Our starting design is a 67-residue minibinder that pairs its fourth and sixth strands with strands of the target, a DUF4279 domain-containing protein from Flavobacteriaceae.

Target: MKYQPTTIRLSFCIYGDYFDVDKVTDIIGLSPTETAYKGDQLKYRVSEETFWEYNFAPIETLLIEDNLQVFAAQIIPCLPALSSFIKGFALTSKLLVCVEMSPKESCPAIVFDNKILDILHRLNAWIDIDMYK

Starting binder: MIEIEKIYETDDEFKIIYSFENGSKVIVEKTKNGLYIFPDISDSEAKIEIEVVDKEGKFKIKVTLEN

Modelled complex:
């Protein structure tokens, strides 16, 4: 039986009807992991929304704060411009938290402090948490 | 089967306990200091999905467990 340590990774996605995904890249300064325009043919489906997605590197940790510090450091410098873009095009965003739990460990608590909650609110964000073993 | 228990709810704060048939629980609590999600999963072979929407619409949370 193999033991794999618990890892946490974040994925950030902006989505909605039609918007310029290249403008999001310019605002954030990150090359996205994946983008699509509404109606684009994807490998297994037609995209129902335009989206811009970036997957952060996983971290071996039981403390989501390690991941959230990386996320905040990337987003805070562009937050005013990104917030304005999201509001101006009536977009939604999502922070996906993916926890791969070690079979021998208890599920970690997931904590968002007020600084992180303010960032997510300004991004009109959902918080999705997927936990699996 | 989900049993939902709202322990308290004010304008800014709340605590909800989601209890599942397999004995698992997820506690979601918003306080003045932040948002806290405490999963207590007794069996990782069950798929668990919950969705929490703040009554003011300020944030939305979906928690999914899969084995």
């Amino acid at each position: 039986m193999k033991y794999q340590p618990t890892t946490i990774r974040l994925s950030f996605c902006i989505y909605g009807d039609y918007f310029d995904v290249d403008k999001v890249t310019d605002i954030i300064g990150l090359s996205p992991t994946e983008t699509a325009y509404k109606g684009d043919q994807l490998k297994y489906r037609v995209s129902e929304e335009t989206f811009w997605e970036y997957n952060f590197a996983p971290i071996e940790t039981l403390l989501i704060e390690d991941n959230l510090q990386v996320f905040a450091a990337q987003i805070i410098p562009c937050l005013p411009a990104l917030s304005s873009f999201i509001k101006g095009f009536a977009l939604t965003s999502k922070l996906l938290v993916c926890v791969e739990m070690s079979p021998k460990e208890s599920c970690p608590a997931i904590v968002f402090d007020n600084k992180i909650l303010d960032i997510l609110h300004r991004l009109n964000a959902w918080i999705d948490i997927d936990m699996y073993k | 089967m989900i049993e939902i228990e709202k322990i308290y709810e004010t304008d800014d704060e709340f605590k909800i306990i989601y209890s599942f048939e397999n004995g698992s629980k997820v506690i979601v609590e918003k306080t003045k200091n932040g948002l806290y999600i405490f999963p207590d999963i007794s069996d990782s072979e069950a798929k668990i999905e919950i969705e929490v929407v703040d009554k003011e619409g300020k944030f939305k949370i979906k928690v999914t467990l899969e084995n």

All structures and binding effects here are computed, not measured, and may be mistaken.

Residues numbered above 100 are the target's, and the others we discuss are the binder's. In binder strand 4, L35 and I37 form backbone hydrogen bonds with target F112 and I110. In strand 6, K60, K62 and T64 pair along target I127, I129 and M131. Each variant is built on and compared with the baseline, the best design so far.

Binder Y36, in strand 4, rests against target V111. Does Y36R strengthen or weaken the complex?

Result: It is predicted to do neither. Arginine still lies against V111, perhaps using its long stem in place of the ring. The binder shifts, pairing A46 and I48 with target M131 and I129, but the baseline stands.

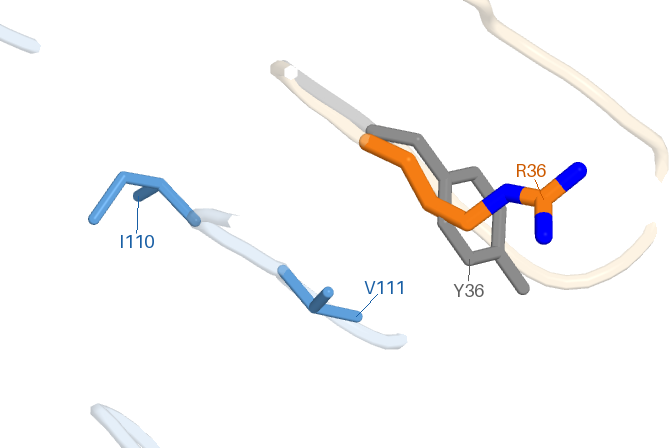
Y36R beside target I110 and V111, with the old side chain gray, the new one orange and target residues blue. Only one of the repeated predictions is pictured each time, with dashes for its possible hydrogen bonds; only those that persist from model to model count as bonds in the text.

Loop residue F59 has no lasting contact with the target. If you tried F59W, what would you anticipate?

Result: Essentially no change in predicted binding. Tryptophan reaches target L117 and the binder shifts again, but a new contact need not bring a net gain.

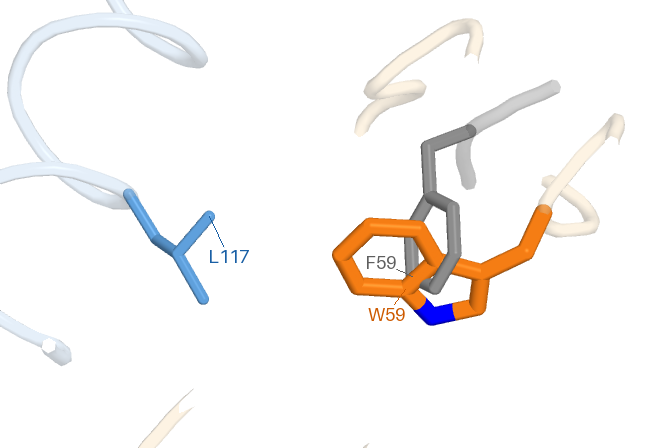
F59W near target L117, with the old binder laid onto the new pose.

K60 leans on target W126 and bonds to the backbone of I127. What is your verdict on K60P: a help, a hindrance, or neither?

Result: Neither, by the prediction. Proline, which lacks a backbone NH, gives up these contacts, suggesting that this part of strand 6 is dispensable.

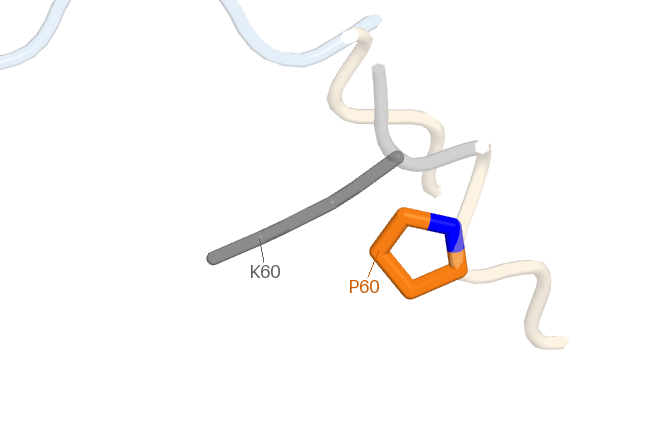
K60P, with the old binder overlaid on the new pose and no target residue close enough to draw.

Loop residue N33 only grazes target D113 and N114. Does N33S strengthen or weaken the complex?

Result: Modelled binding stays about level. Serine, also small and polar, brushes the same residues just as lightly.

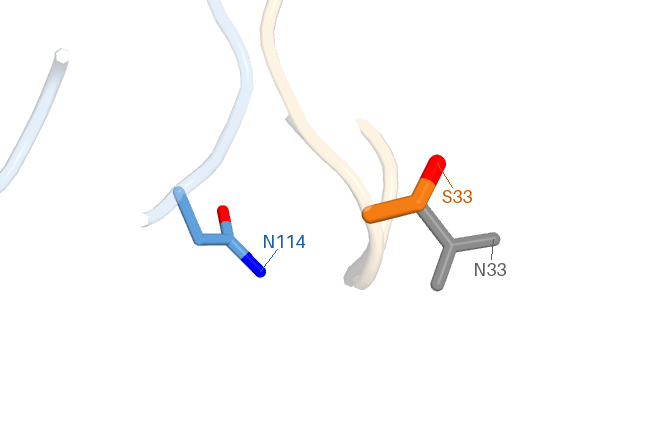
N33S beside target N114.

K62 pairs with target I127 and I129 and lies against D128. What would you expect from K62R?

Result: Essentially no predicted change. Arginine keeps the charge but holds no steady contact, another hint that the binder can manage without this strand's pairing.

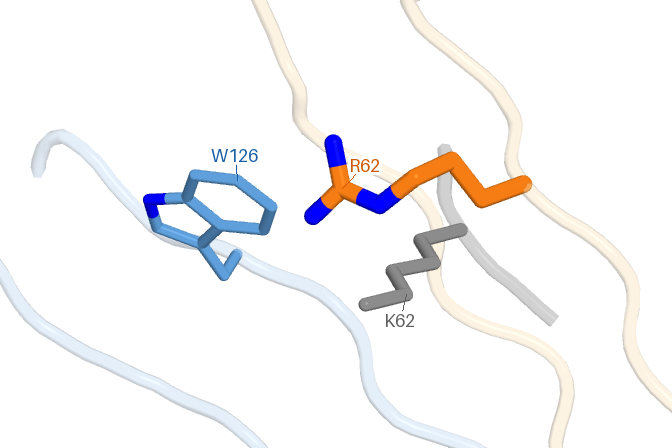
K62R near target W126, with the old binder overlaid on the new pose.

V53, in a loop, sits against target W126. Is V53L a help, a hindrance, or neither?

Result: A predicted help, and V53L enters the baseline. Leucine itself merely skims target H121, but the binder repositions: A46 and I48 pair with target M131 and I129, E45 meets Y132, and I41 leaves C107. Strand 5 now takes the edge where strand 6 began. Similar pairing appears with Y36R and F59W without benefit, so it cannot fully explain the gain.

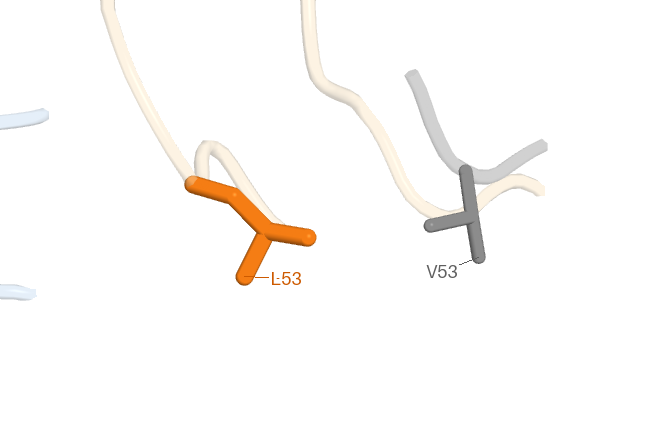
V53L, with the old binder overlaid on the new pose and no target residue within drawing range.

Loop residue I41 now touches target M131 and makes a backbone hydrogen bond to K133. Does I41D strengthen or weaken the complex?

Result: It weakens the modelled complex. Aspartate hydrogen-bonds to target S106 and the backbone of C107, while binder V52 meets L120. The polar bonds may not repay the cost of stripping water from a charge and losing the methionine contact.

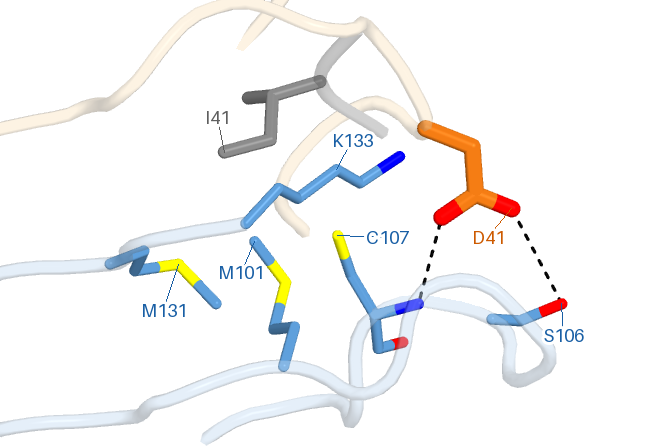
I41D among target M101, S106, C107, M131 and K133.

I50, in strand 5, pairs with the backbone of target I127. If you tried I50W, what would you anticipate?

Result: A decline in predicted binding. Tryptophan finds no stable partner, and the binder moves. A46 and I48 lose their pairing and E45 leaves Y132, although I41 and L53 pick up contacts. The bulky ring probably does not fit with strand 5 seated.

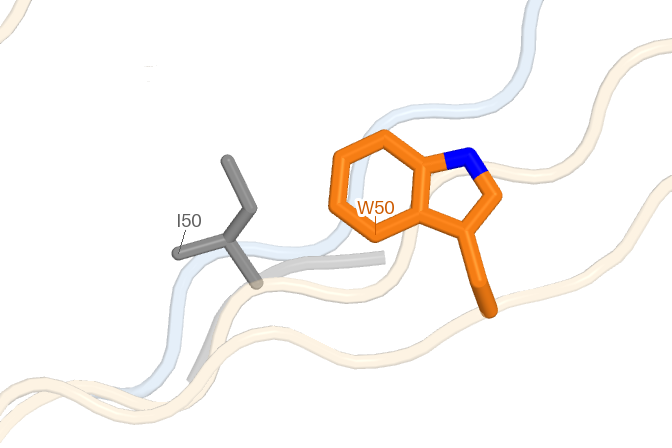
I50W, with the old binder overlaid on the new pose and no target residue near enough to show.

E49, also in strand 5, touches target W126 and sits near the like charge of D128. What is your verdict on E49K?

Result: Neither help nor hindrance, as computed, so E49 stays. Lysine forms salt bridges with target D128 and D130, but water may compete for these charges, and the W126 contact is gone.

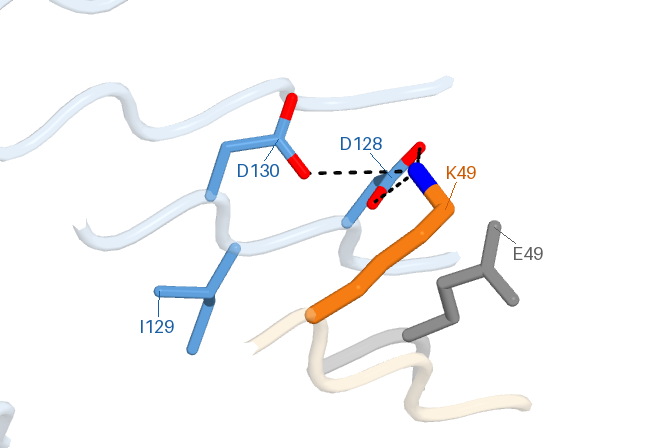
E49K with target D128, I129 and D130, the old binder overlaid on the new pose.

I37, in strand 4, bonds to target I110 and nestles among I110, F112 and I129. Does I37K strengthen or weaken the complex?

Result: It is predicted to weaken it greatly. No reliable bound arrangement emerges, probably because lysine brings a charge into a hydrophobic cluster.

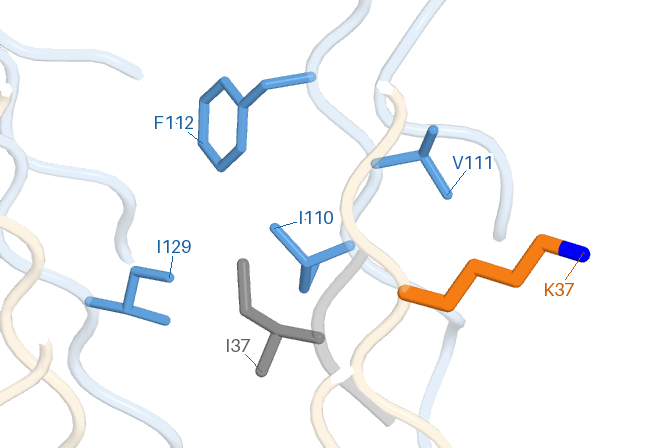
I37K with target I110, V111, F112 and I129.

In the binder's loops, N33 skims target D113 and N114, while K55 touches L117 and forms a salt bridge with D118. What would you expect from N33D with K55S?

Result: Essentially no change in computed binding, and neither is kept. D33 gains a backbone bond with N114, while S55 touches L117 and D118 without the salt bridge. The effects may be small, or they may cancel.

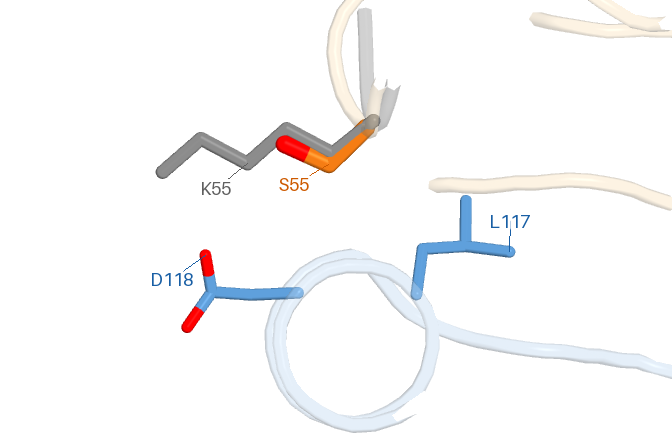
K55S beside target L117 and D118.

L35 bonds to the backbone of target F112 and presses against F112 and L117. Is L35P a help, a hindrance, or neither?

Result: A severe hindrance in the prediction, which cannot place the binder with confidence. Proline likely disrupts the pairing of strand 4 while also removing leucine's hydrophobic reach.

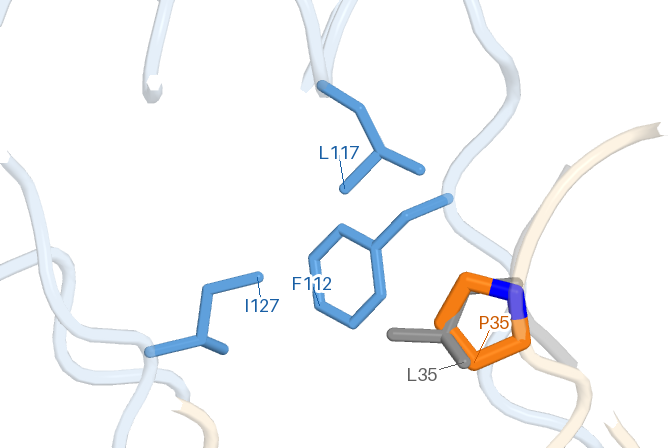
L35P with target F112, L117 and I127.

Take that same leucine along with loop residue E45, which rests on target Y132. Do L35Q and E45M together strengthen or weaken the complex?

Result: They weaken the modelled complex greatly. Q35 keeps the backbone bond but loses the packing against F112 and L117, and M45 leaves Y132. Strand 6 replaces strand 5 at the target's edge. Losing leucine's nonpolar contact is a plausible cause, though the changes are not tested separately.

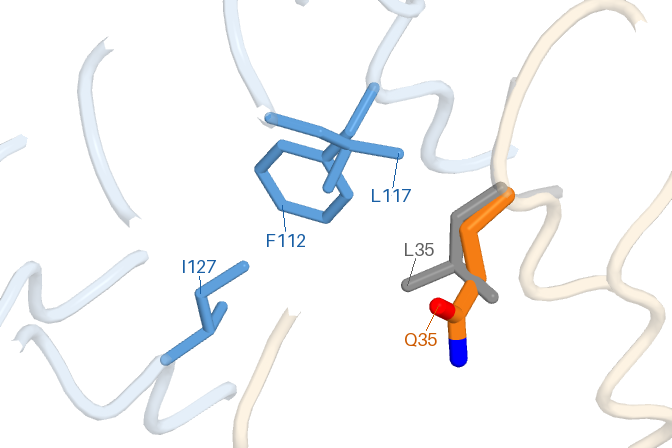
L35Q with target F112, L117 and I127.

E45 lies on target Y132, and K55 on L117 and D118. If you tried E45P with K55P, what would you anticipate?

Result: A predicted improvement, and both join the baseline. P45 keeps Y132, while P55 gives up D118 and sits against L117 and H121. Binder V52 moves its backbone bond from A125 to H121, and K30 leaves L117. Proline may usefully stiffen these loops, but we cannot credit either change alone.

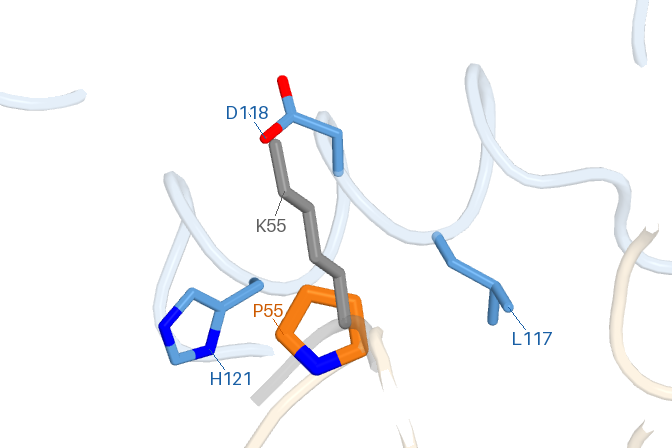
K55P beside target L117, D118 and H121.

Y36 in strand 4 covers target V111, and E51 in strand 5 touches W126. What is your verdict on Y36L with E51W?

Result: A large hindrance to predicted binding. L36 scarcely reaches I110 and V111, while W51 stays on W126. Among other rearrangements, binder I41 loses M101 and M131. Since arginine at 36 keeps the V111 contact and is tolerated, losing it may matter, but the tryptophan could also be responsible.

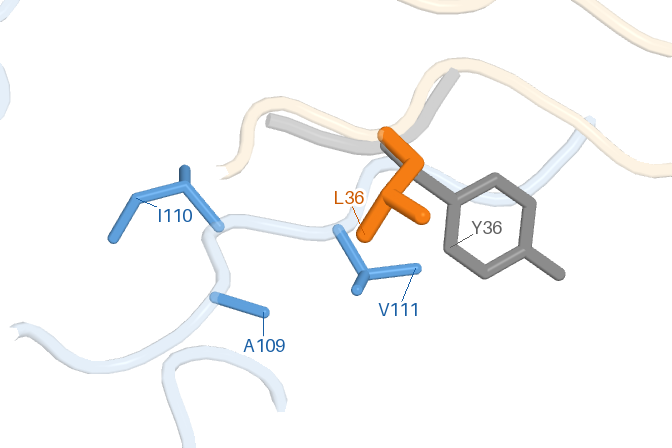
Y36L beside target A109, I110 and V111.

L35 lies against target F112 and L117, while loop residue V52 touches I127 and bonds through its backbone to H121. Do L35I and V52P strengthen or weaken the complex?

Result: They are predicted to weaken it sharply. I35 keeps its backbone bond and L117, but neither it nor I37 now packs against F112. P52 trades its contacts for W126. Isoleucine's earlier branch may fit poorly, or proline may distort the loop, or both.

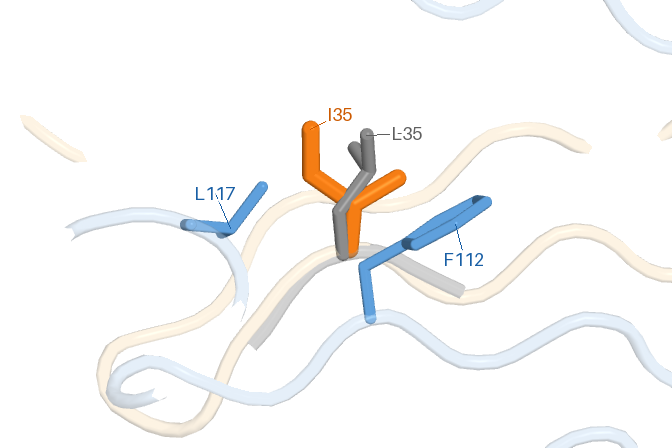
L35I beside target F112 and L117.

Stay with V52 and its contacts to target I127 and H121. What would you expect from V52D alone?

Result: An improvement in predicted binding, and V52D enters the baseline. Aspartate has no persistent target contact. Elsewhere, binder K47 forms a salt bridge with D128, K30 meets L117 and E49 meets W126, while I37 loses F112 and P55 loses L117. The benefit may come indirectly through loop shape, but the contacts do not settle it.

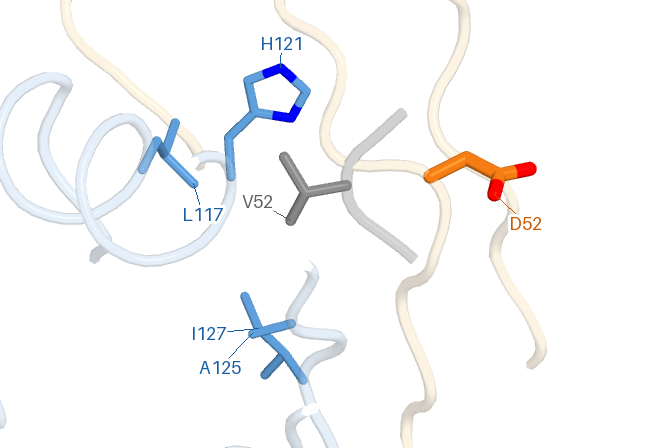
V52D with target L117, H121, A125 and I127.

I41 now just brushes target M101, C107 and K133, and A46 in strand 5 pairs with M131. Are I41Y and A46S together a help, a hindrance, or neither?

Result: A predicted hindrance, so neither is kept. Tyrosine only grazes C107 and M131, and serine preserves the backbone bond. Such similar contacts leave the decline unexplained.

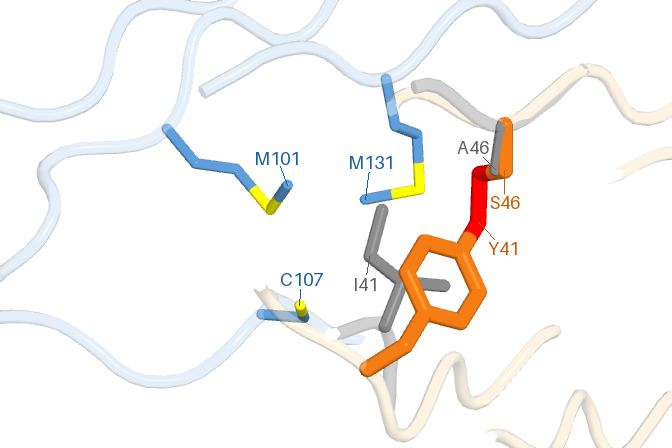
I41Y and A46S with target M101, C107 and M131.

The best design overall carries E45P, V52D, V53L and K55P. It is predicted to bind far better than the start, with a confidently modelled interface.

Final binder: MIEIEKIYETDDEFKIIYSFENGSKVIVEKTKNGLYIFPDISDSPAKIEIEDLDPEGKFKIKVTLEN

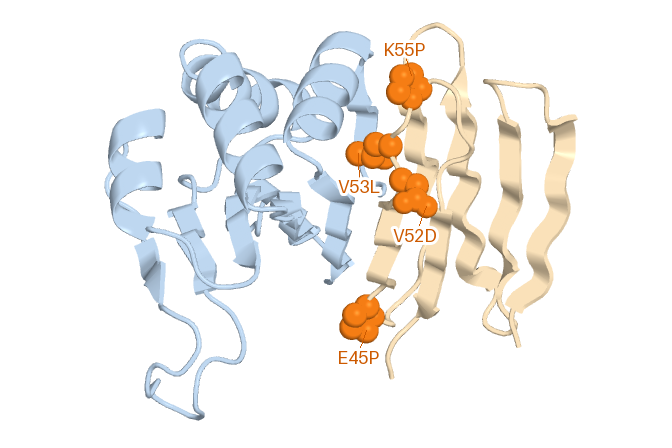
The whole final complex, with the target pale blue, the binder pale orange and side chains that differ from the start as orange spheres.

So what does this target want? The predictions favor backbone pairing along both of its strand edges: binder L35 and I37 with target F112 and I110, and binder A46, I48 and I50 with target M131, I129 and I127. They favor leucine at 35 against F112 and L117, and medium-sized hydrophobic side chains at 37 and 50. Position 36 may need enough reach to cover V111, and isoleucine remains the preferred choice at 41.

In the loops flanking strand 5, they favor the proline pair at 45 and 55, against target Y132 and H121, with aspartate at 52 and leucine at 53, which ends up against L120 and I127. Binder K47 complements target D128 and D130, though lysine at 49 brings no predicted gain. The predictions argue against lysine at 37, aspartate at 41, a bulky ring at 50 and proline at 35, and for caution with any replacement of L35.